Side-chain substitutions in a nanobody against a Shimazuella DUF2487 family protein

The target is a DUF2487 family protein from Shimazuella, with the sequence: MRLLEKKETNWSTIAPYLDTLLLPVYHYQMVQKELYLEEASLIEYITEELEKRLIGRMLLLPAYSMIGNDYKLLQCMVDNAKKELVHSGFHYTFLVILEGNWEENSLNTPFHLLTVKKEAEKEMELERLYEEVLQIWQSA

The starting nanobody, numbered sequentially along its chain like the target, is: EVQLVESGGGQVETGGSLRLSCQASGSLSELYNMAWFRQRPGKEREFVATIIMKIDPITYGSSVKGRFTISRDNAKSTVYLQMNSLKPEDTAVYYCYAYSKDNDSWGQGTQVTVSS

Computed backbone of the complex, before any changes:
């Protein structure tokens, strides 16, 4: 399910089956009115396809979309999300980020990181990340 | 392309039960998921339940009391929707759905009617 798709839905019927949040993270870059959206496009593609493959268990959230990529800002947003989500009733939260853009090795988070490799073929990355989600679900 | 055939729809009284079936034309292991959607009169199609094929078993019998339960039989290439404690608002056409690497596939739908 995607959170901001405004369709009639019987939330009470499907909410018991949703236990996982999928949170895309990316930034925009703009230089002299040129837009650099490669990160955003890749992360949106991966997260949309993961939700389609894992429909009914996963709630796709609107992205943490930022202008600028300071990892301290991401850390702050993750800390705030942690505080909100502790009472949400969701058991898993996956952050989907581009490898290397966010100093992700320094990120202090209870959430699962799904790190996307920009240089890899996107369908192969999607398959790898899909399998990673399945492994995390099965290990709990 | 996966072909999907639903069965098991019909008329039942409030509080009754029905079991829907959806047979796929190939092995269930080649699919990412199968799901049930429904379309109530005058409403858009809405999600009901799913099963993710790589996680066996997939349980939607979470700690919250759902009236509906999804299950599968790999040998018959079939997914089921057990519908208990049916209410008039469950009256709809129920559609089977499957997602594979190439695209999504839909069944033709089966009518469920719950009378007062």
């Amino acid at each position: 399910m995607r959170l901001l798709e405004k369709k009639e839905t019987n939330w009470s019927t499907i909410a018991p089956y949703l236990d996982t949040l999928l949170l895309p993270v990316y930034h925009y870059q703009m230089v002299q009115k040129e837009l650099y959206l490669e990160e955003a496009s890749l992360i949106e593609y991966i997260t949309e396809e993961l939700e389609k493959r894992l429909i009914g268990r996963m709630l796709l959230l609107p992205a943490y979309s930022m202008i600028g990529n300071d990892y301290k800002l991401l850390q702050c947003m993750v800390d705030n999300a942690k505080k909100e989500l502790v009472h949400s009733g969701f058991h898993y939260t996956f952050l989907v980020i581009l490898e290397g853009n966010w100093e992700e090795n320094s990120l202090n988070t209870p959430f699962h990181l799904l790190t996307v490799k920009k240089e890899a073929e996107k369908e192969m990355e999607l398959e790898r990340l899909y399998e990673e989600v399945l492994q995390i679900w099965q290990s709990a | 392309e996966v072909q999907l055939v639903e069965s098991g729809g019909g008329q039942v009284e409030t509080g009754g039960s029905l079991r829907l079936s959806c047979q796929a034309s190939g092995s269930l292991s080649e699919l990412y998921n199968m799901a049930w959607f429904r379309q109530r009169p005058g409403k858009e199609r809405e999600f009901v339940a799913t099963i993710i094929m790589k996680i066996d078993p997939i349980t939607y019998g979470s700690s919250v009391k759902g009236r509906f339960t999804i299950s599968r039989d790999n040998a018959k290439s079939t997914v089921y929707l057990q519908m208990n404690s049916l209410k008039p608002e469950d009256t709809a056409v129920y559609y089977c759905y499957a997602y594979s690497k190439d695209n999504d596939s839909w069944g033709q739908g089966t009518q469920v009617t719950v009378s007062s």

All structures and binding effects described here are computed predictions that would have to be confirmed by experiment.

The first mutant changes T to I at position 50 and I to V at position 52, both in CDR2, and is predicted to weaken binding greatly. The binder's T50 hydrogen-bonds to the backbone of target I55, while its I52 rests against target L54, R57 and W137. Isoleucine has no hydroxyl for that bond and valine has less reach, but these explanations are inferences, because the mutant cannot be placed reliably on the target.

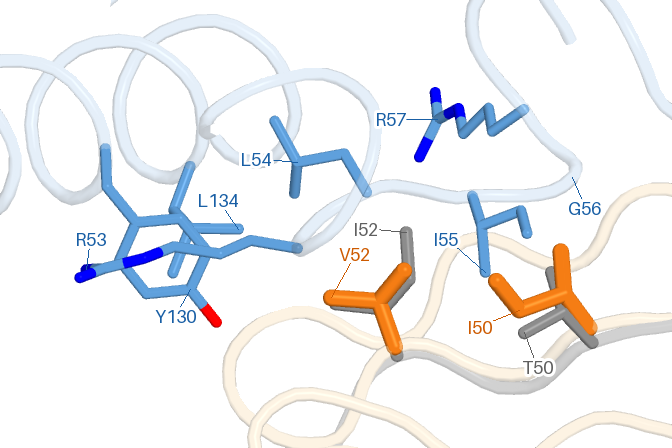
Positions 50 (T to I) and 52 (I to V) overlaid on the earlier pose, with old side chains gray, new ones orange, and target residues including L54, I55 and R57 blue. Only one of the repeated predictions is pictured each time, with dashes for its possible hydrogen bonds; some don't hold up in repeat predictions, and the text doesn't count them.

Returning to the starting design, I to L at position 52 with Y to W at position 99 is predicted to weaken binding. In CDR3, Y99 hydrogen-bonds to target E49 and lies against target K52 and R53. Tryptophan may be too bulky here, although no dependable model shows this.

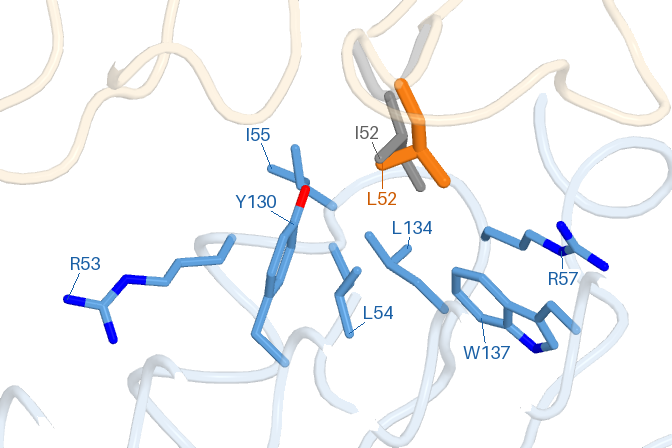
I to L at position 52, near target L54, R57 and W137.

Weaker binding is also predicted for Y to W at position 32, in CDR1, with K to V at position 54, in CDR2. The binder's Y32 hydrogen-bonds to target R53 and E127 and touches Y130, while its K54 forms a salt bridge with target E131. The new contacts are uncertain, but losing either the hydroxyl or the charge could be costly.

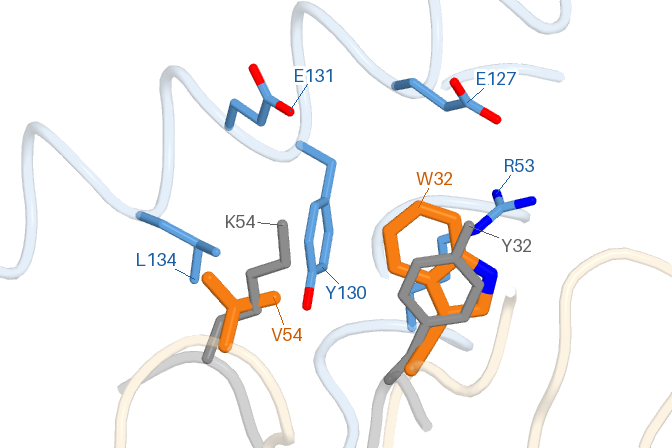
Positions 32 (Y to W) and 54 (K to V), with target R53, E127, Y130 and E131.

Changing I to T at position 55 and Y to N at position 99 leaves predicted binding about the same. The binder's I55, in CDR2, touches target L134 and W137, whereas threonine touches L134 and Q138. Asparagine loses the bond to target E49 and only grazes K52 and R53. Meanwhile binder Y32 gains packing against target E127, and binder N33 parts from target I55. The contacts do not clearly explain why the losses are tolerated, and neither substitution is kept.

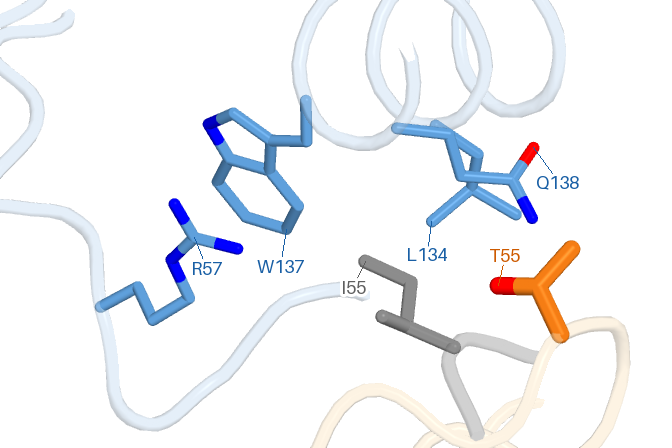
I to T at position 55, near target L134, W137 and Q138.

In CDR1, Y to M at position 32 with N to D at position 33 is predicted to weaken binding sharply. The binder's N33 hydrogen-bonds to the backbone of target K52 and R53. The mutant's placement is unresolved, but neither new side chain can donate a hydrogen bond, and aspartate may be repelled by backbone carbonyl oxygens.

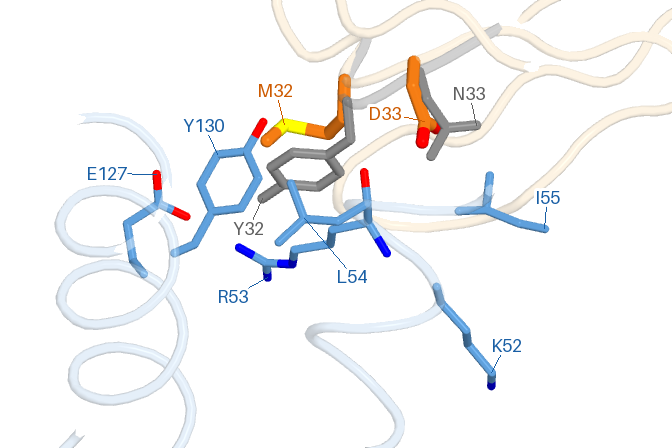
Positions 32 (Y to M) and 33 (N to D) overlaid on the earlier pose, with target K52, R53 and Y130.

The mutant with I to F at position 52 and D to E at position 104 is predicted to strengthen binding, and becomes the best design so far. Phenylalanine keeps the contacts with target L54, R57 and W137 and reaches target I55, which binder N33 releases. Binder Y60 also meets target R57. Position 104, in CDR3, makes no lasting contact with either side chain, so fuller packing by the ring is the likelier cause, though it is not tested alone.

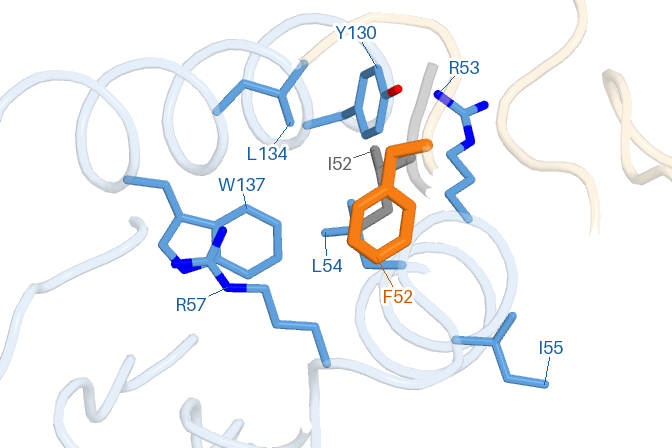
I to F at position 52, among target L54, I55, R57 and W137.

On that background, F to L at position 52 with P to Y at position 57 is predicted to strengthen binding further, and both are carried forward. Leucine touches only target L54. However, where proline made no stable contact, the new CDR2 tyrosine hydrogen-bonds to the backbone of target Y17 and lies against target R57. The nanobody shifts, bringing its T59 against target Y17 and into a hydrogen bond with the backbone of target G56, while its F47 and T50 lose some packing. The new backbone bonds plausibly outweigh those losses.

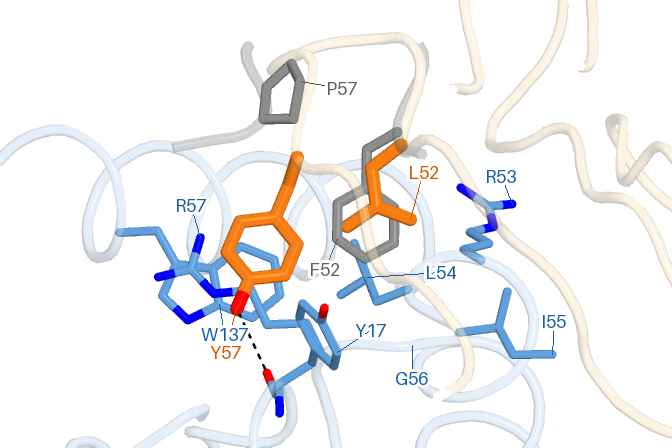
Positions 52 (F to L) and 57 (P to Y), with target Y17, L54 and R57.

Next, K to I at position 54 with Y to P at position 57 is predicted to weaken binding greatly. In the best design so far, K54 lies along target Y130 and L134. No reliable complex emerges for the mutant, but restoring proline removes the side chain that bonds to target Y17, and isoleucine removes a positive charge near target E131.

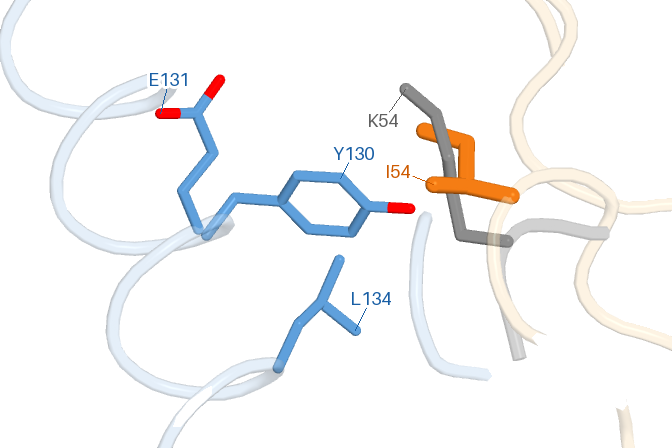
K to I at position 54, near target Y130, E131 and L134.

A large loss in predicted binding follows from I to Q at position 55 with Y to E at position 99. The binder's I55 now sits against target L134, W137 and Q138, a largely nonpolar patch. The mutant's contacts are unknown. Since polar threonine and asparagine were tolerated at these positions earlier, a reasonable suspect is the negative charge introduced beside target E49.

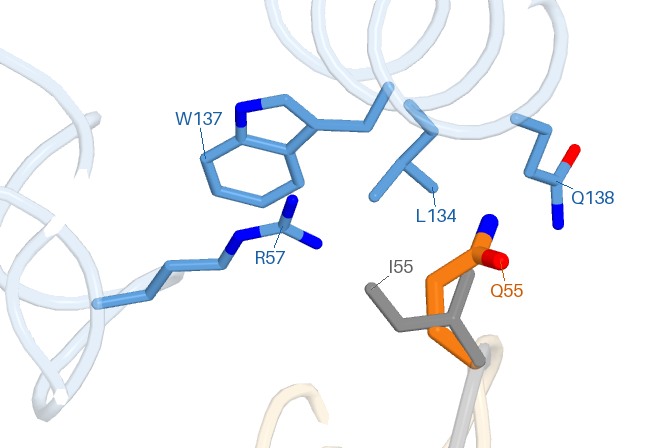
I to Q at position 55 overlaid on the earlier pose, with target L134, W137 and Q138.

Substituting N to I at position 33 and T to Y at position 59 is predicted to weaken binding severely. Both original residues hydrogen-bond to the target backbone, N33 at K52 and R53, and T59, in CDR2, at G56. Isoleucine cannot make such a bond and tyrosine probably holds its hydroxyl too far out, although the model is too uncertain to confirm either idea.

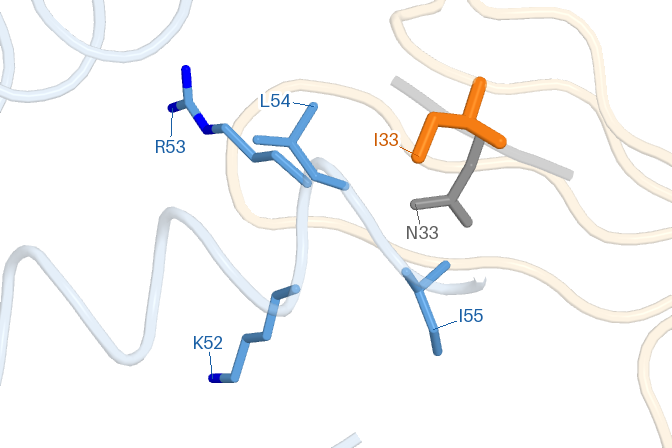
N to I at position 33, beside target K52, R53 and I55.

With Y to L at position 57 and Y to F at position 99, predicted binding is much weaker. The tyrosines hydrogen-bond to the backbone of target Y17 and to target E49, respectively. Both replacements offer nonpolar bulk without a hydroxyl, which suggests that at least one of these bonds matters, though the new complex is not reliably modelled.

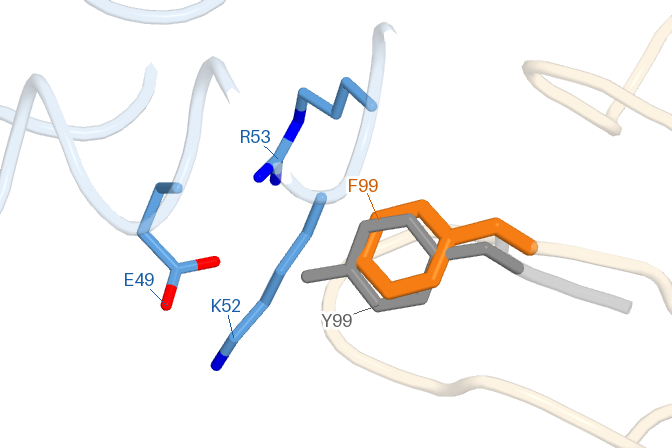
Y to F at position 99, near target E49, K52 and R53.

The combination of L to F at position 52 and I to P at position 58 is predicted to weaken binding markedly. Binder L52 touches target L54, and binder I58 only brushes target Y17. The mutant finds no convincing placement. Proline may distort CDR2, or phenylalanine, acceptable earlier, may no longer fit now that the nanobody has shifted.

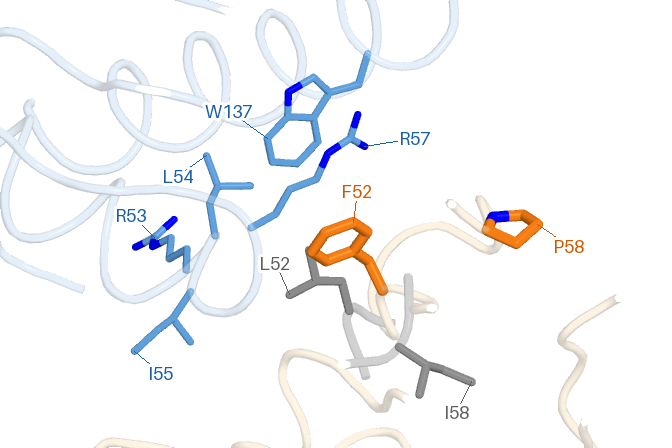
Positions 52 (L to F) and 58 (I to P), with target L54, R57 and W137.

Pairing L to F at position 52 with K to F at position 54 likewise is predicted to weaken binding greatly, again without a trustworthy structure. Two rings might crowd the surface formed by target L54, Y130 and L134. This second loss hints that the value of phenylalanine at position 52 depends on its neighbours, but neither mutant isolates it.

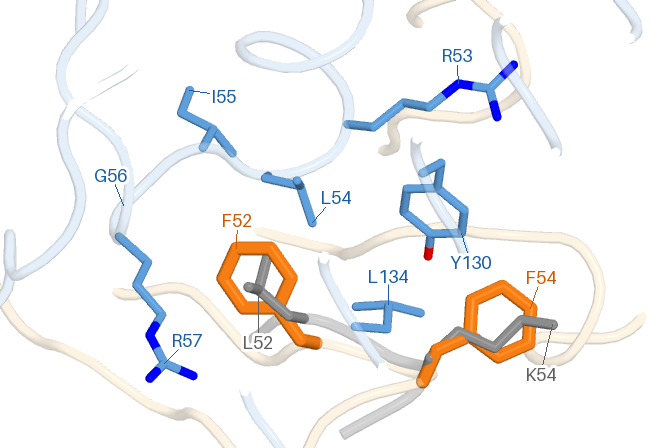
Positions 52 (L to F) and 54 (K to F) overlaid on the earlier pose, with target L54, Y130 and L134.

In CDR3, Y to G at position 99 with D to E at position 102 is predicted to weaken binding sharply. Glycine gives up the contacts with target E49, K52 and R53. Binder D102 lay near the like-charged target E123, whereas glutamate has no persistent partner. Neither that relief nor new contacts elsewhere, including a hydrogen bond from binder K65 to target Y17, appear to make up for the missing tyrosine.

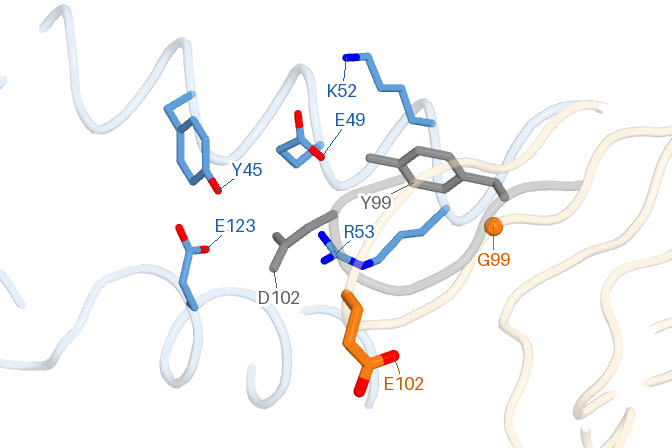
Positions 99 (Y to G) and 102 (D to E), with target E49, K52, R53 and E123.

Much weaker binding is predicted for Y to Q at position 32 with D to N at position 102. Removing the charge near target E123 should be harmless in principle, so suspicion falls on the loss of the ring that lies against target R53 and Y130. There is no dependable structure against which to check this.

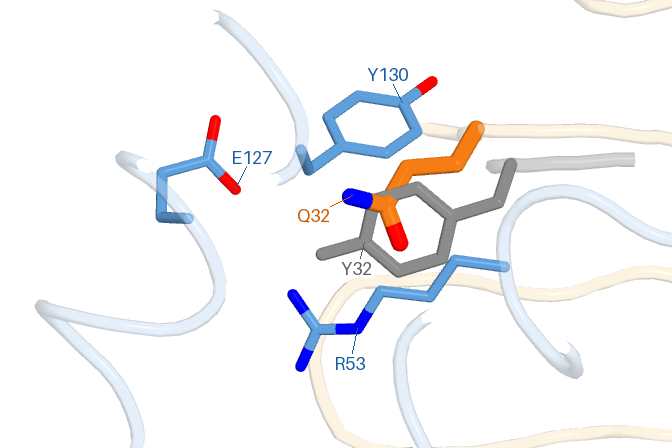
Y to Q at position 32, near target R53, E127 and Y130.

The mutant with K to L at position 54 and Y to N at position 57 is predicted to weaken binding greatly. Leucine keeps the contact with target L134 but loses Y130. Asparagine misses the backbone of target Y17 and scarcely reaches R57. The bond from binder T59 to target G56 also disappears, as does the packing of binder I55 against target W137. Despite some new framework contacts, CDR2 seems to loosen as a whole.

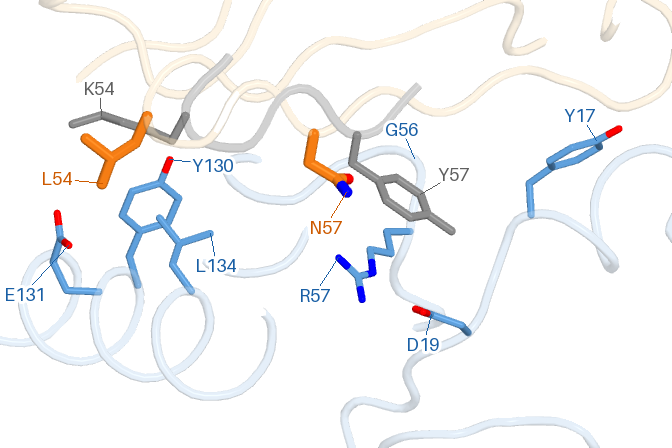
Positions 54 (K to L) and 57 (Y to N), with target Y17, R57, Y130 and L134.

Changing Y to F at position 32 and N to L at position 33 is predicted to weaken binding severely. These substitutions roughly preserve shape but remove the groups that hydrogen-bond to target K52, R53 and E127. The mutant's contacts cannot be assigned, but shape alone appears insufficient for this part of CDR1.

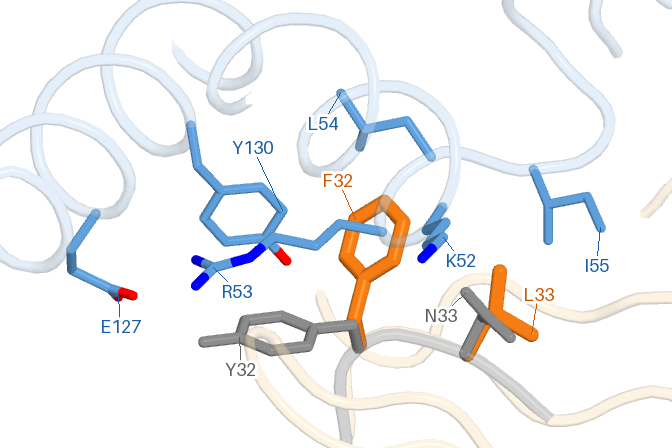
Positions 32 (Y to F) and 33 (N to L) overlaid on the earlier pose, with target K52, R53 and E127.

Combining K to R at position 54 with T to S at position 59 is predicted to strengthen binding, and both are kept. Lysine lay against target Y130 and L134, whereas arginine retains L134 and forms a salt bridge with E131, recovering a pairing present in the starting design. Serine preserves the contact with target Y17 and the bond to G56, and also settles against G56. Nearby, binder S62 gains a hydrogen bond to the backbone of target T13 and a contact with P16. Arginine's reach and serine's smaller size may both contribute.

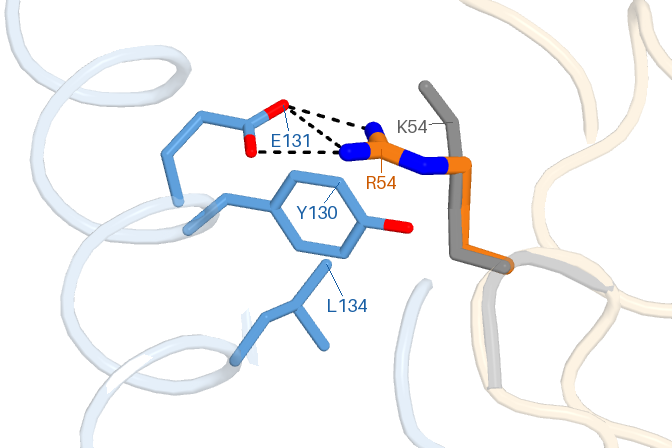
K to R at position 54, near target Y130, E131 and L134.

This mutant is the best design overall and is predicted to bind much more strongly than the starting nanobody. It carries I to L at position 52, K to R at position 54, P to Y at position 57, T to S at position 59 and D to E at position 104.

Its sequence is: EVQLVESGGGQVETGGSLRLSCQASGSLSELYNMAWFRQRPGKEREFVATILMRIDYISYGSSVKGRFTISRDNAKSTVYLQMNSLKPEDTAVYYCYAYSKDNESWGQGTQVTVSS

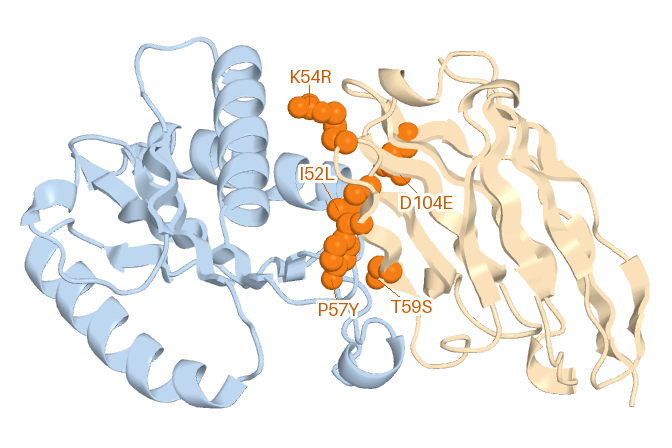
The final complex, with the target pale blue, the binder pale orange and the side chains that differ from the start as orange spheres.

Against this target, the predictions favor a binder that hydrogen-bonds to exposed backbone and packs closely around those bonds. In CDR2, that means tyrosine at 57 to reach target Y17, a small hydroxyl side chain at 59 for target G56, and a long, positive side chain at 54 for target E131. Leucine at 52 and isoleucine at 55 cover the nonpolar surface around target L54, L134 and W137. The predictions also favor keeping the binder's T50, along with its Y32, N33 and Y99, which together surround target R53.

Because the substitutions come in pairs, individual preferences remain inferences. The changes to avoid are those that accompany weaker predicted binding: replacing binder Y32, N33 or Y57, making position 54 hydrophobic, putting proline at 58 or a large ring at 59, and restoring phenylalanine at 52 once Y57 is present. At position 99, only asparagine appears in place of tyrosine without a predicted loss, and it is tested only on the starting background, so tyrosine remains the favored choice.